A minibinder against an HTH deoR-type domain-containing protein

The target, an HTH deoR-type domain-containing protein from the Parcubacteria group, had this sequence: MSDIDKKFHEFALKSILFKGRTDWYFCYLKSEKIAHVLLILAERSDIKDREVSYKLAMAAAELPHTFAHFAAGEMDASIVIADIFALLSKVRLATTAGFISKENSPVLLNEYEQLAQRFSLSVHPSPFTSIQDFSVPEIESSENSAERPRLLNNGQRPMEQSLDKGQTKGQVKDINKGHTDRMEKILQFVRNNANSSIKDIASAVKGCSEKTVQRELAVLITQGLIKKVGERRWSVYLAI

The starting design was a 67-residue minibinder: SDDEREVDRLIEILRTSKDEDEKDRAAERIVEIVKRTGSRRLYEKVKALPDKNIGPRLVYIYLEITD

Predicted complex (target, then binder):
């Protein structure tokens, strides 16, 4: 496709279909890119696994179609979000079944979780119903909602409330002897807000610069309490 | 070519190094070379990277070099 044809295609998609909504257009493009990556992974898979891997890639390739129909007014945003959740589940199952490596799986999951979060904010700018609350099942998969220590105000402001009142089971505090108060607040924020960036954490924890947050996260990673996913400037953090 | 030799060297780092920072730098450098050259041959070589030892960098590289 020539450069002129690419620019015309982008203009038509952006202006006509997405009605100038740059945020929706980026979600569409990202979904297409992730599907392409899954196609490459399927092409590399062993012959015995290739059919299942292509089925996953084809399921992922349907998501751009869903975004296009949403942008055209033919689907509710909830259908887009449900399809992203379905893909998250399929990636986890493919990882368990060995079709996706344990090293690649967190990166793919993070991409879809970020997509869901960004899309949800584009249509429902409510911090309390974000996909982020659902995307923490790997960390708090057992009884996150049922084990909230306080009913009042817990989760009303996901960033600040999670730091002070989203305390986990006492087991964590016993294991984390020697943590500073700041470090504990960072750990609790990450536990309650999966896929947090350094900027997210620095905004939520008072008195912490991004550099301080980086240093404290490095200690928590060394202690095995937090996992870093993604590359350098795109890194996000998950509680183990 | 010099670029191909450099990509081959960087791929060997990804395959064998025990230093995670060195592997990160190699992955970033591979992406830079493929984007700069626009070489289909280098793109195809990078798509065929071995899985072992690379970790999350494989998906990172694919995300960066894919249109």

The site was largely helical. The binder's fourth helix lay across it, with Val59 against target Asn104, Val107 and Leu108, Tyr62 against Val37, Ile40, Leu41 and Arg44, and Leu63 against Lys33, Val37 and Glu111. Binder Thr66 rested on target His36, while Lys47, Leu49 and Asp51 made polar contacts with target Arg44. All structures and binding outcomes here were predicted by computer, and none was measured. Each variant was built on the reference, the best design up to that point, and compared with it.

D51W+Y60K replaced binder Asp51, a loop residue salt-bridged to target Arg44, and Tyr60, which had no steady contact with the target. Predicted affinity was lower, and the variant could not be placed reliably. Tryptophan cannot pair with arginine's charge as a carboxylate does, which may explain the loss, although Y60K could also have contributed.

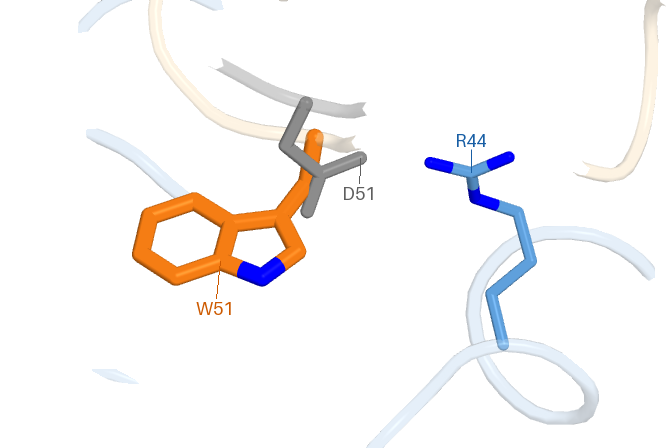
D51W overlaid on the earlier pose beside target Arg44, with the old side chain gray, the new one orange and the target blue. Here and below, any dashes link polar atoms that lie close in one sampled model; only those that persist from model to model count as bonds in the text.

D24Y changed an aspartate in the binder's second helix that only grazed target Arg232. The variant underperformed in silico and had no dependable binding mode. So marginal a contact explained little, but an acid plausibly suited the neighboring target Arg232 and Arg233 better than a bulky, neutral ring.

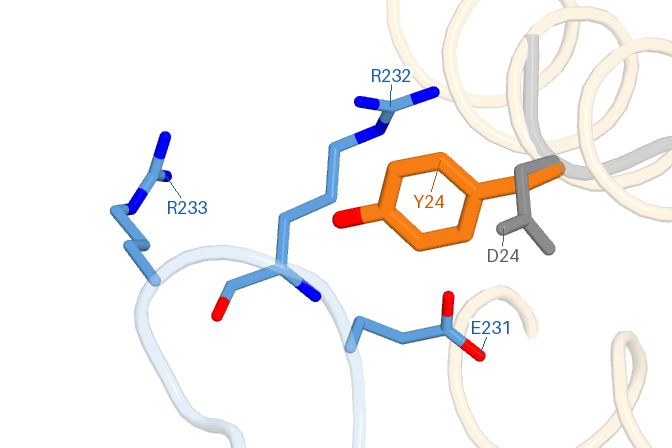
D24Y overlaid on the earlier pose near target Glu231, Arg232 and Arg233.

Y62D exchanged the binder tyrosine that covered target Val37, Ile40, Leu41 and Arg44 and hydrogen-bonded to the last. Predicted affinity decreased, leaving the position of the binder uncertain. Although aspartate might in principle pair with arginine, it probably covered too little of this largely nonpolar patch and brought a charge that was costly to bury.

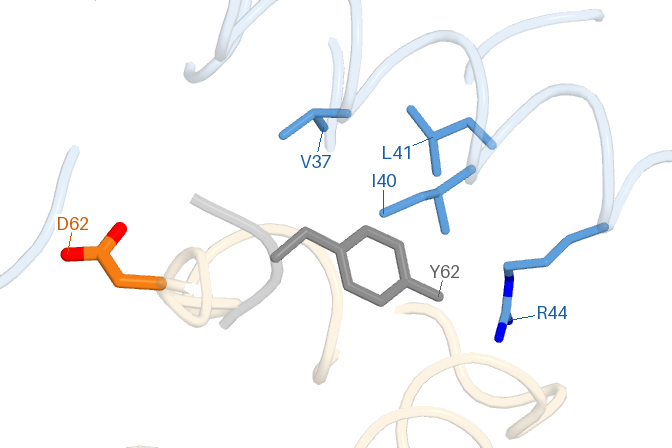
Y62D overlaid on the earlier pose among target Val37, Ile40, Leu41 and Arg44.

E28M+D51G altered Glu28, a second-helix residue then without a stable partner on the target, and removed the Asp51 side chain that paired with target Arg44. Predicted affinity was lower, with no convincing complex. Both variants at position 51 had given up the carboxylate, suggesting that it mattered, but neither changed it alone.

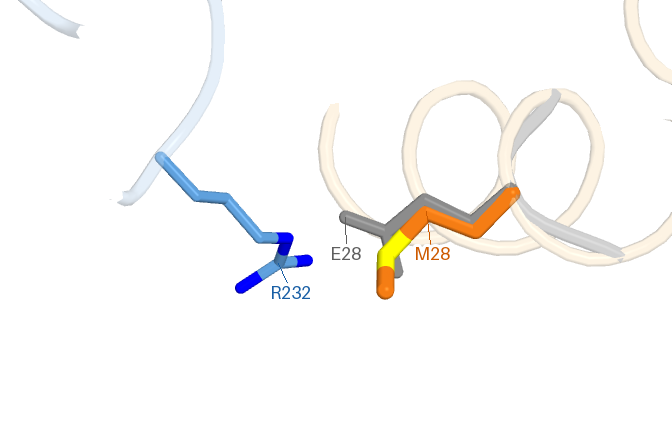
E28M overlaid on the earlier pose near target Arg232.

P56Y+V59Y+Y62M reworked the binding face of the fourth helix. Pro56 had skimmed target Glu103, Asn104 and Val107, Val59 had sat against Asn104, Val107 and Leu108, and Tyr62 had spanned the patch from Val37 to Arg44. The combination underperformed in silico, and its placement was unreliable. The new rings may have crowded a surface fitted by small residues, while methionine could not supply tyrosine's hydrogen bond.

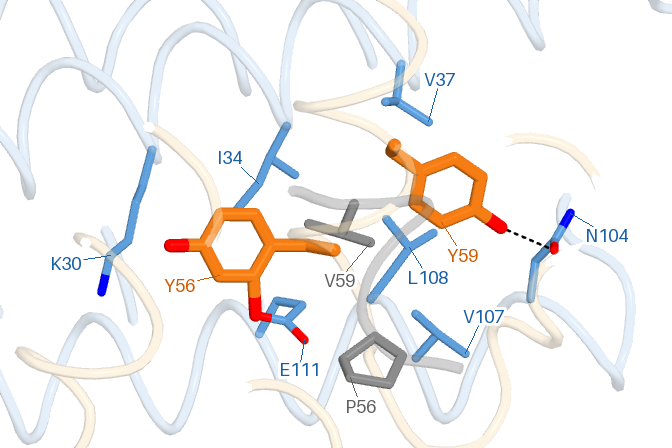
V59Y and P56Y with target residues including Val37, Asn104, Val107 and Leu108.

T66V replaced the threonine near the binder's C-terminus that lay against target His36. Predicted affinity increased sharply, and the variant became the reference. Val66 kept the His36 contact and also reached target Lys33, which binder Leu63 no longer touched. Valine has nearly the shape of threonine, with a methyl in place of the hydroxyl, so the gain probably came from presenting a nonpolar surface to the histidine ring and the lysine's hydrocarbon stem.

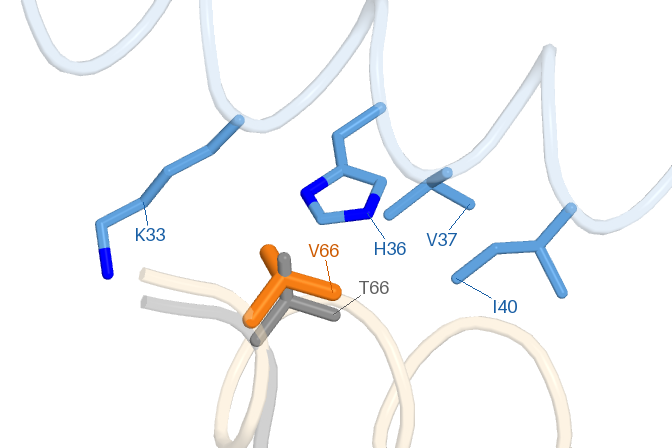
T66V beside target Lys33, His36, Val37 and Ile40.

V31I+D67S changed Val31 in the second helix and the terminal Asp67, neither of which consistently touched the target. The pair outperformed the reference in silico and was carried forward. The new residues also stayed clear of the target, but binder Ala27 now met target Trp234, and Tyr62 packed against Arg44. The effect was presumably indirect, through internal packing or the loss of a negative charge, and could not be assigned to either substitution.

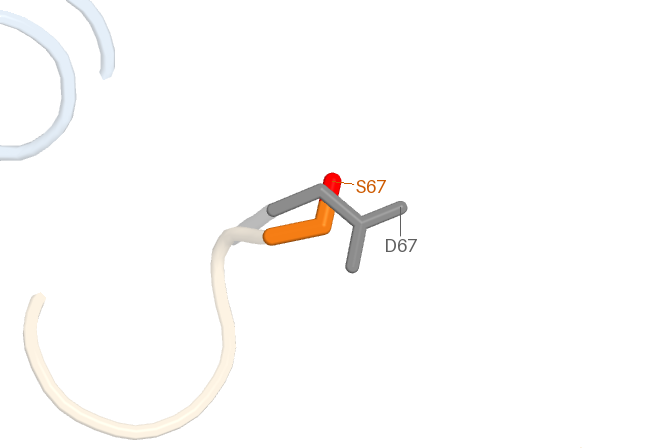
D67S, with no target residue close enough to be drawn.

Y43L+G55D+L58Y involved binder residues at the margin of the interface: Tyr43 lightly touched target His36 and Ile40, Gly55 brushed Glu103 and Asn104, and Leu58 bordered Leu41, Arg44 and Asn104. Predicted affinity was much lower, and no reliable complex emerged. Asp55 may have been repelled by target Glu103, or the changes at 43 and 58 may have disturbed the binder's own packing.

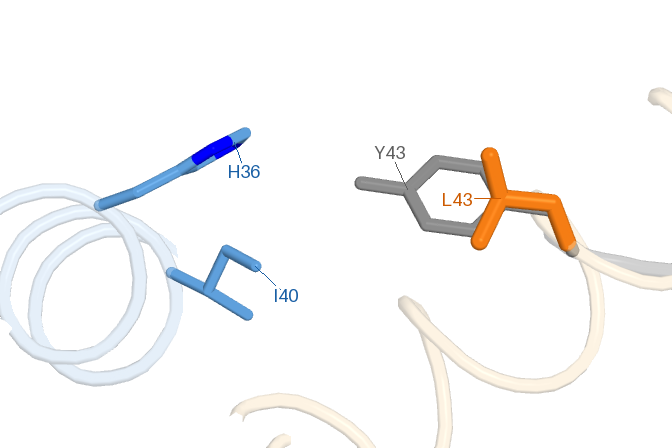
Y43L overlaid on the earlier pose near target His36 and Ile40.

N53G removed a side chain from the binder loop preceding the fourth helix, where Asn53 made no lasting contact with the target. Predicted affinity decreased steeply. Gly53 made none either, yet the backbone hydrogen bond from binder Lys47 to target Arg44 disappeared, as did the packing of Tyr62 against Leu41 and Arg44. Binder Glu28 gained a contact with target Arg233. In this sequence, glycine's flexibility may have let the loop and its neighbors settle differently.

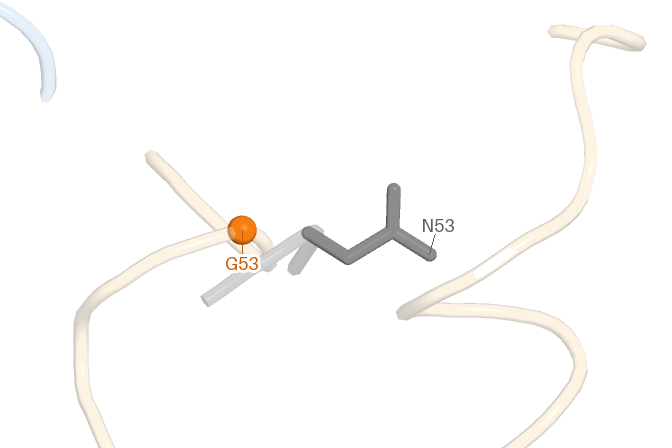
N53G, with no target residue within drawing range.

A48M+L49F enlarged Ala48, which ended the third helix just within reach of target Arg44, and Leu49, whose backbone hydrogen-bonded to that arginine. The variant underperformed in silico. Phe49 retained the bond, Met48 only brushed target Glu43 and Arg44, and binder Lys47 gained a salt bridge to Glu43. However, Val59 lost target Leu108 and Tyr62 lost Leu41, suggesting that added bulk at the edge had loosened the nonpolar center.

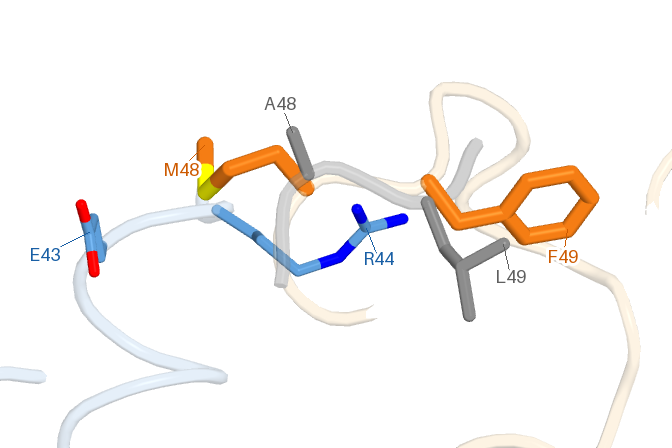
L49F and A48M beside target Glu43 and Arg44.

K47M+G55R+V59I replaced Lys47, which lay on target Ile40 and bonded through its backbone to Arg44; Gly55, at the fringe of Glu103 and Asn104; and Val59, seated on Asn104, Val107 and Leu108. Predicted affinity was far lower, and the binding mode was unresolved. Both an acid and a base at 55 had now appeared in weaker designs, so lack of room was a simpler explanation than charge. Position 59 may have been similarly tight, though neither position was tested alone.

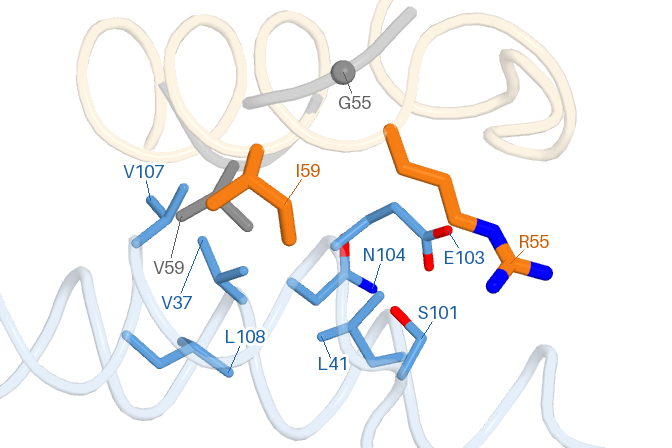
V59I and G55R with target residues including Glu103, Asn104, Val107 and Leu108.

E28L+L63N changed binder Glu28, which in this reference formed a salt bridge with target Lys199, and Leu63, which contacted Ile34, Val37 and Glu111. The variant underperformed badly in silico, with no trustworthy placement. Each substitution reversed the local chemistry, probably sacrificing an ion pair at 28 and setting a polar amide against hydrocarbon at 63.

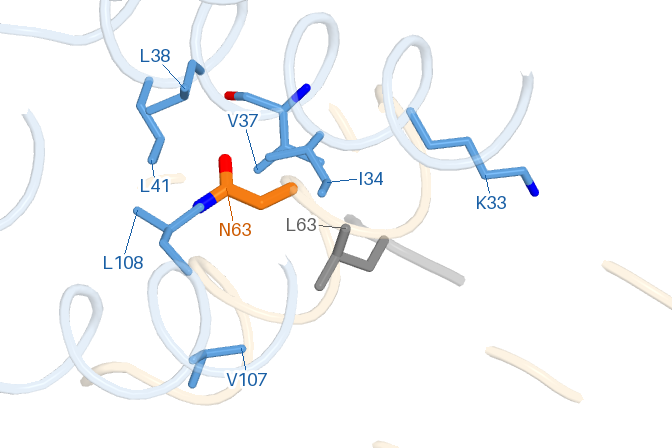
L63N overlaid on the earlier pose among target residues including Lys33, Ile34, Val37 and Val107.

A48V+R57F+L63F altered Ala48 at the edge of target Arg44, Arg57 against Trp234, and Leu63 against Ile34, Val37 and Glu111. Predicted affinity decreased greatly, and the complex was poorly defined. Phenylalanine kept position 63 nonpolar but may have been the wrong shape, although the other substitutions could equally have been responsible.

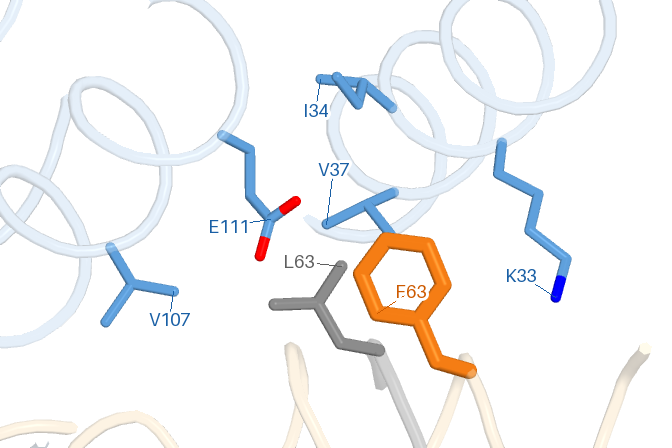
L63F among target Lys33, Ile34, Val37, Val107 and Glu111.

L49M+N53G+R57L changed Leu49, with its backbone bond to target Arg44; Asn53, which lacked a steady partner; and Arg57, which rested on target Trp234. Predicted affinity was higher, and this variant became the reference. Met49 kept the backbone bond, while Gly53 and Leu57 made no persistent contacts. Binder Asp51 packed against Arg44 and regained its salt bridge, and binder Arg25 no longer lay near the like-charged target Arg233. These changes apparently outweighed the loss of the Trp234 contacts and of Tyr62's packing on Arg44. Because N53G alone had been strongly unfavorable, its effect evidently depended on its companions or was offset by them.

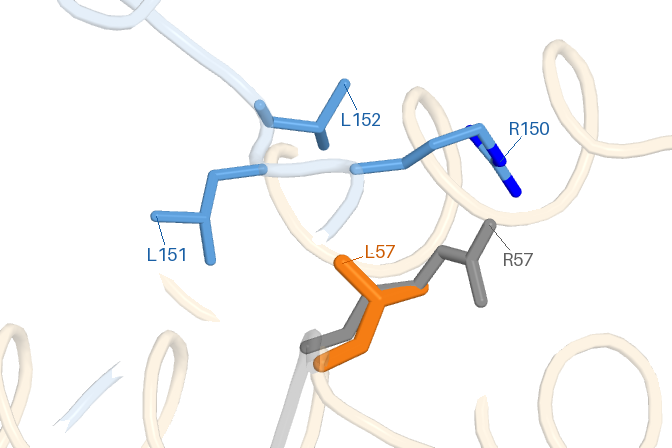
R57L near target Arg150, Leu151 and Leu152, with the earlier binder overlaid on the new pose.

A48V, this time alone, enlarged the binder alanine that just reached target Arg44. Predicted affinity was much lower. The binder shifted, Val48 found no stable partner, Asp51 lost both its packing and its salt bridge with Arg44, and Pro56 left target Glu103. A β-branched residue at the helix end may have distorted the following loop. Together with the earlier methionine and valine variants, this suggested that position 48 tolerated little extra bulk.

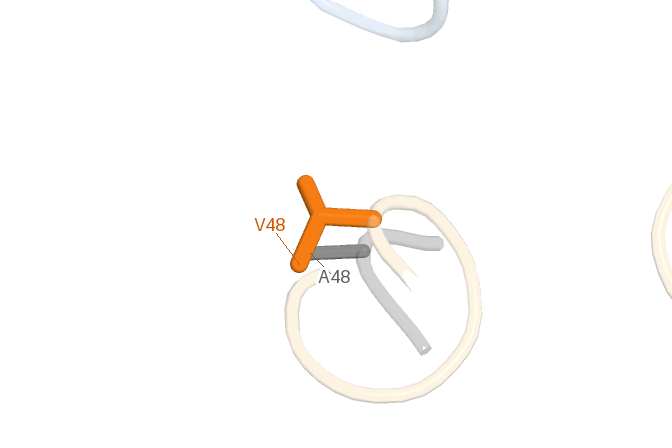
A48V, with the earlier binder overlaid on the new pose and no target residue near enough to be drawn.

The best design overall carried V31I+L49M+N53G+R57L+T66V+D67S. It had a confidently modelled interface and far outperformed the starting design in silico.

Its sequence was: SDDEREVDRLIEILRTSKDEDEKDRAAERIIEIVKRTGSRRLYEKVKAMPDKGIGPLLVYIYLEIVS

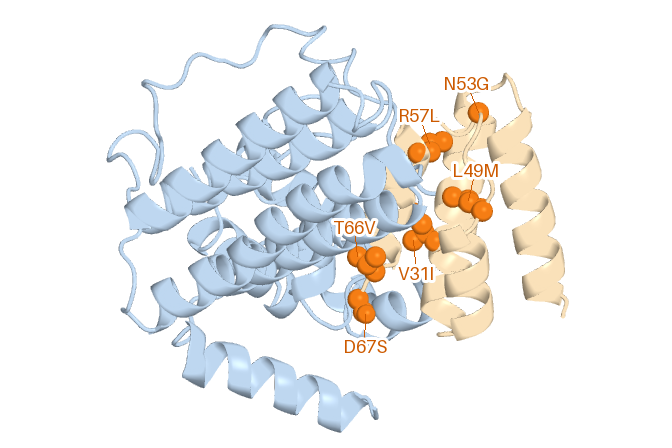
The final complex, with the target pale blue, the binder pale orange and the side chains that differ from the start as orange spheres.

The predictions favored a closely fitted, largely nonpolar face along the binder's fourth helix and tail: compact Val59 on target Asn104, Val107 and Leu108; Tyr62 covering Val37, Ile40 and Leu41 while hydrogen-bonding to Arg44; aliphatic Leu63 on Ile34, Val37 and Glu111; and Val66 on Lys33 and His36. Around this face they favored polar partners for the target's basic residues. Target Arg44 was held by the backbones of binder residues 47 and 49 and the carboxylate of Asp51, while binder Asp24 paired with target Arg233 and Glu64 with Lys199.

Single substitutions gave the clearest guidance, favoring valine over threonine at 66, tyrosine over aspartate at 62, alanine over valine at 48 and aspartate over tyrosine at 24. Combined substitutions argued more tentatively against larger side chains at 55, 56 and 59, an amide or aromatic ring at 63, and removal of the acid at 51. Glycine at 53 was best avoided as an isolated change, since the predictions favored it only in the company of Met49 and Leu57.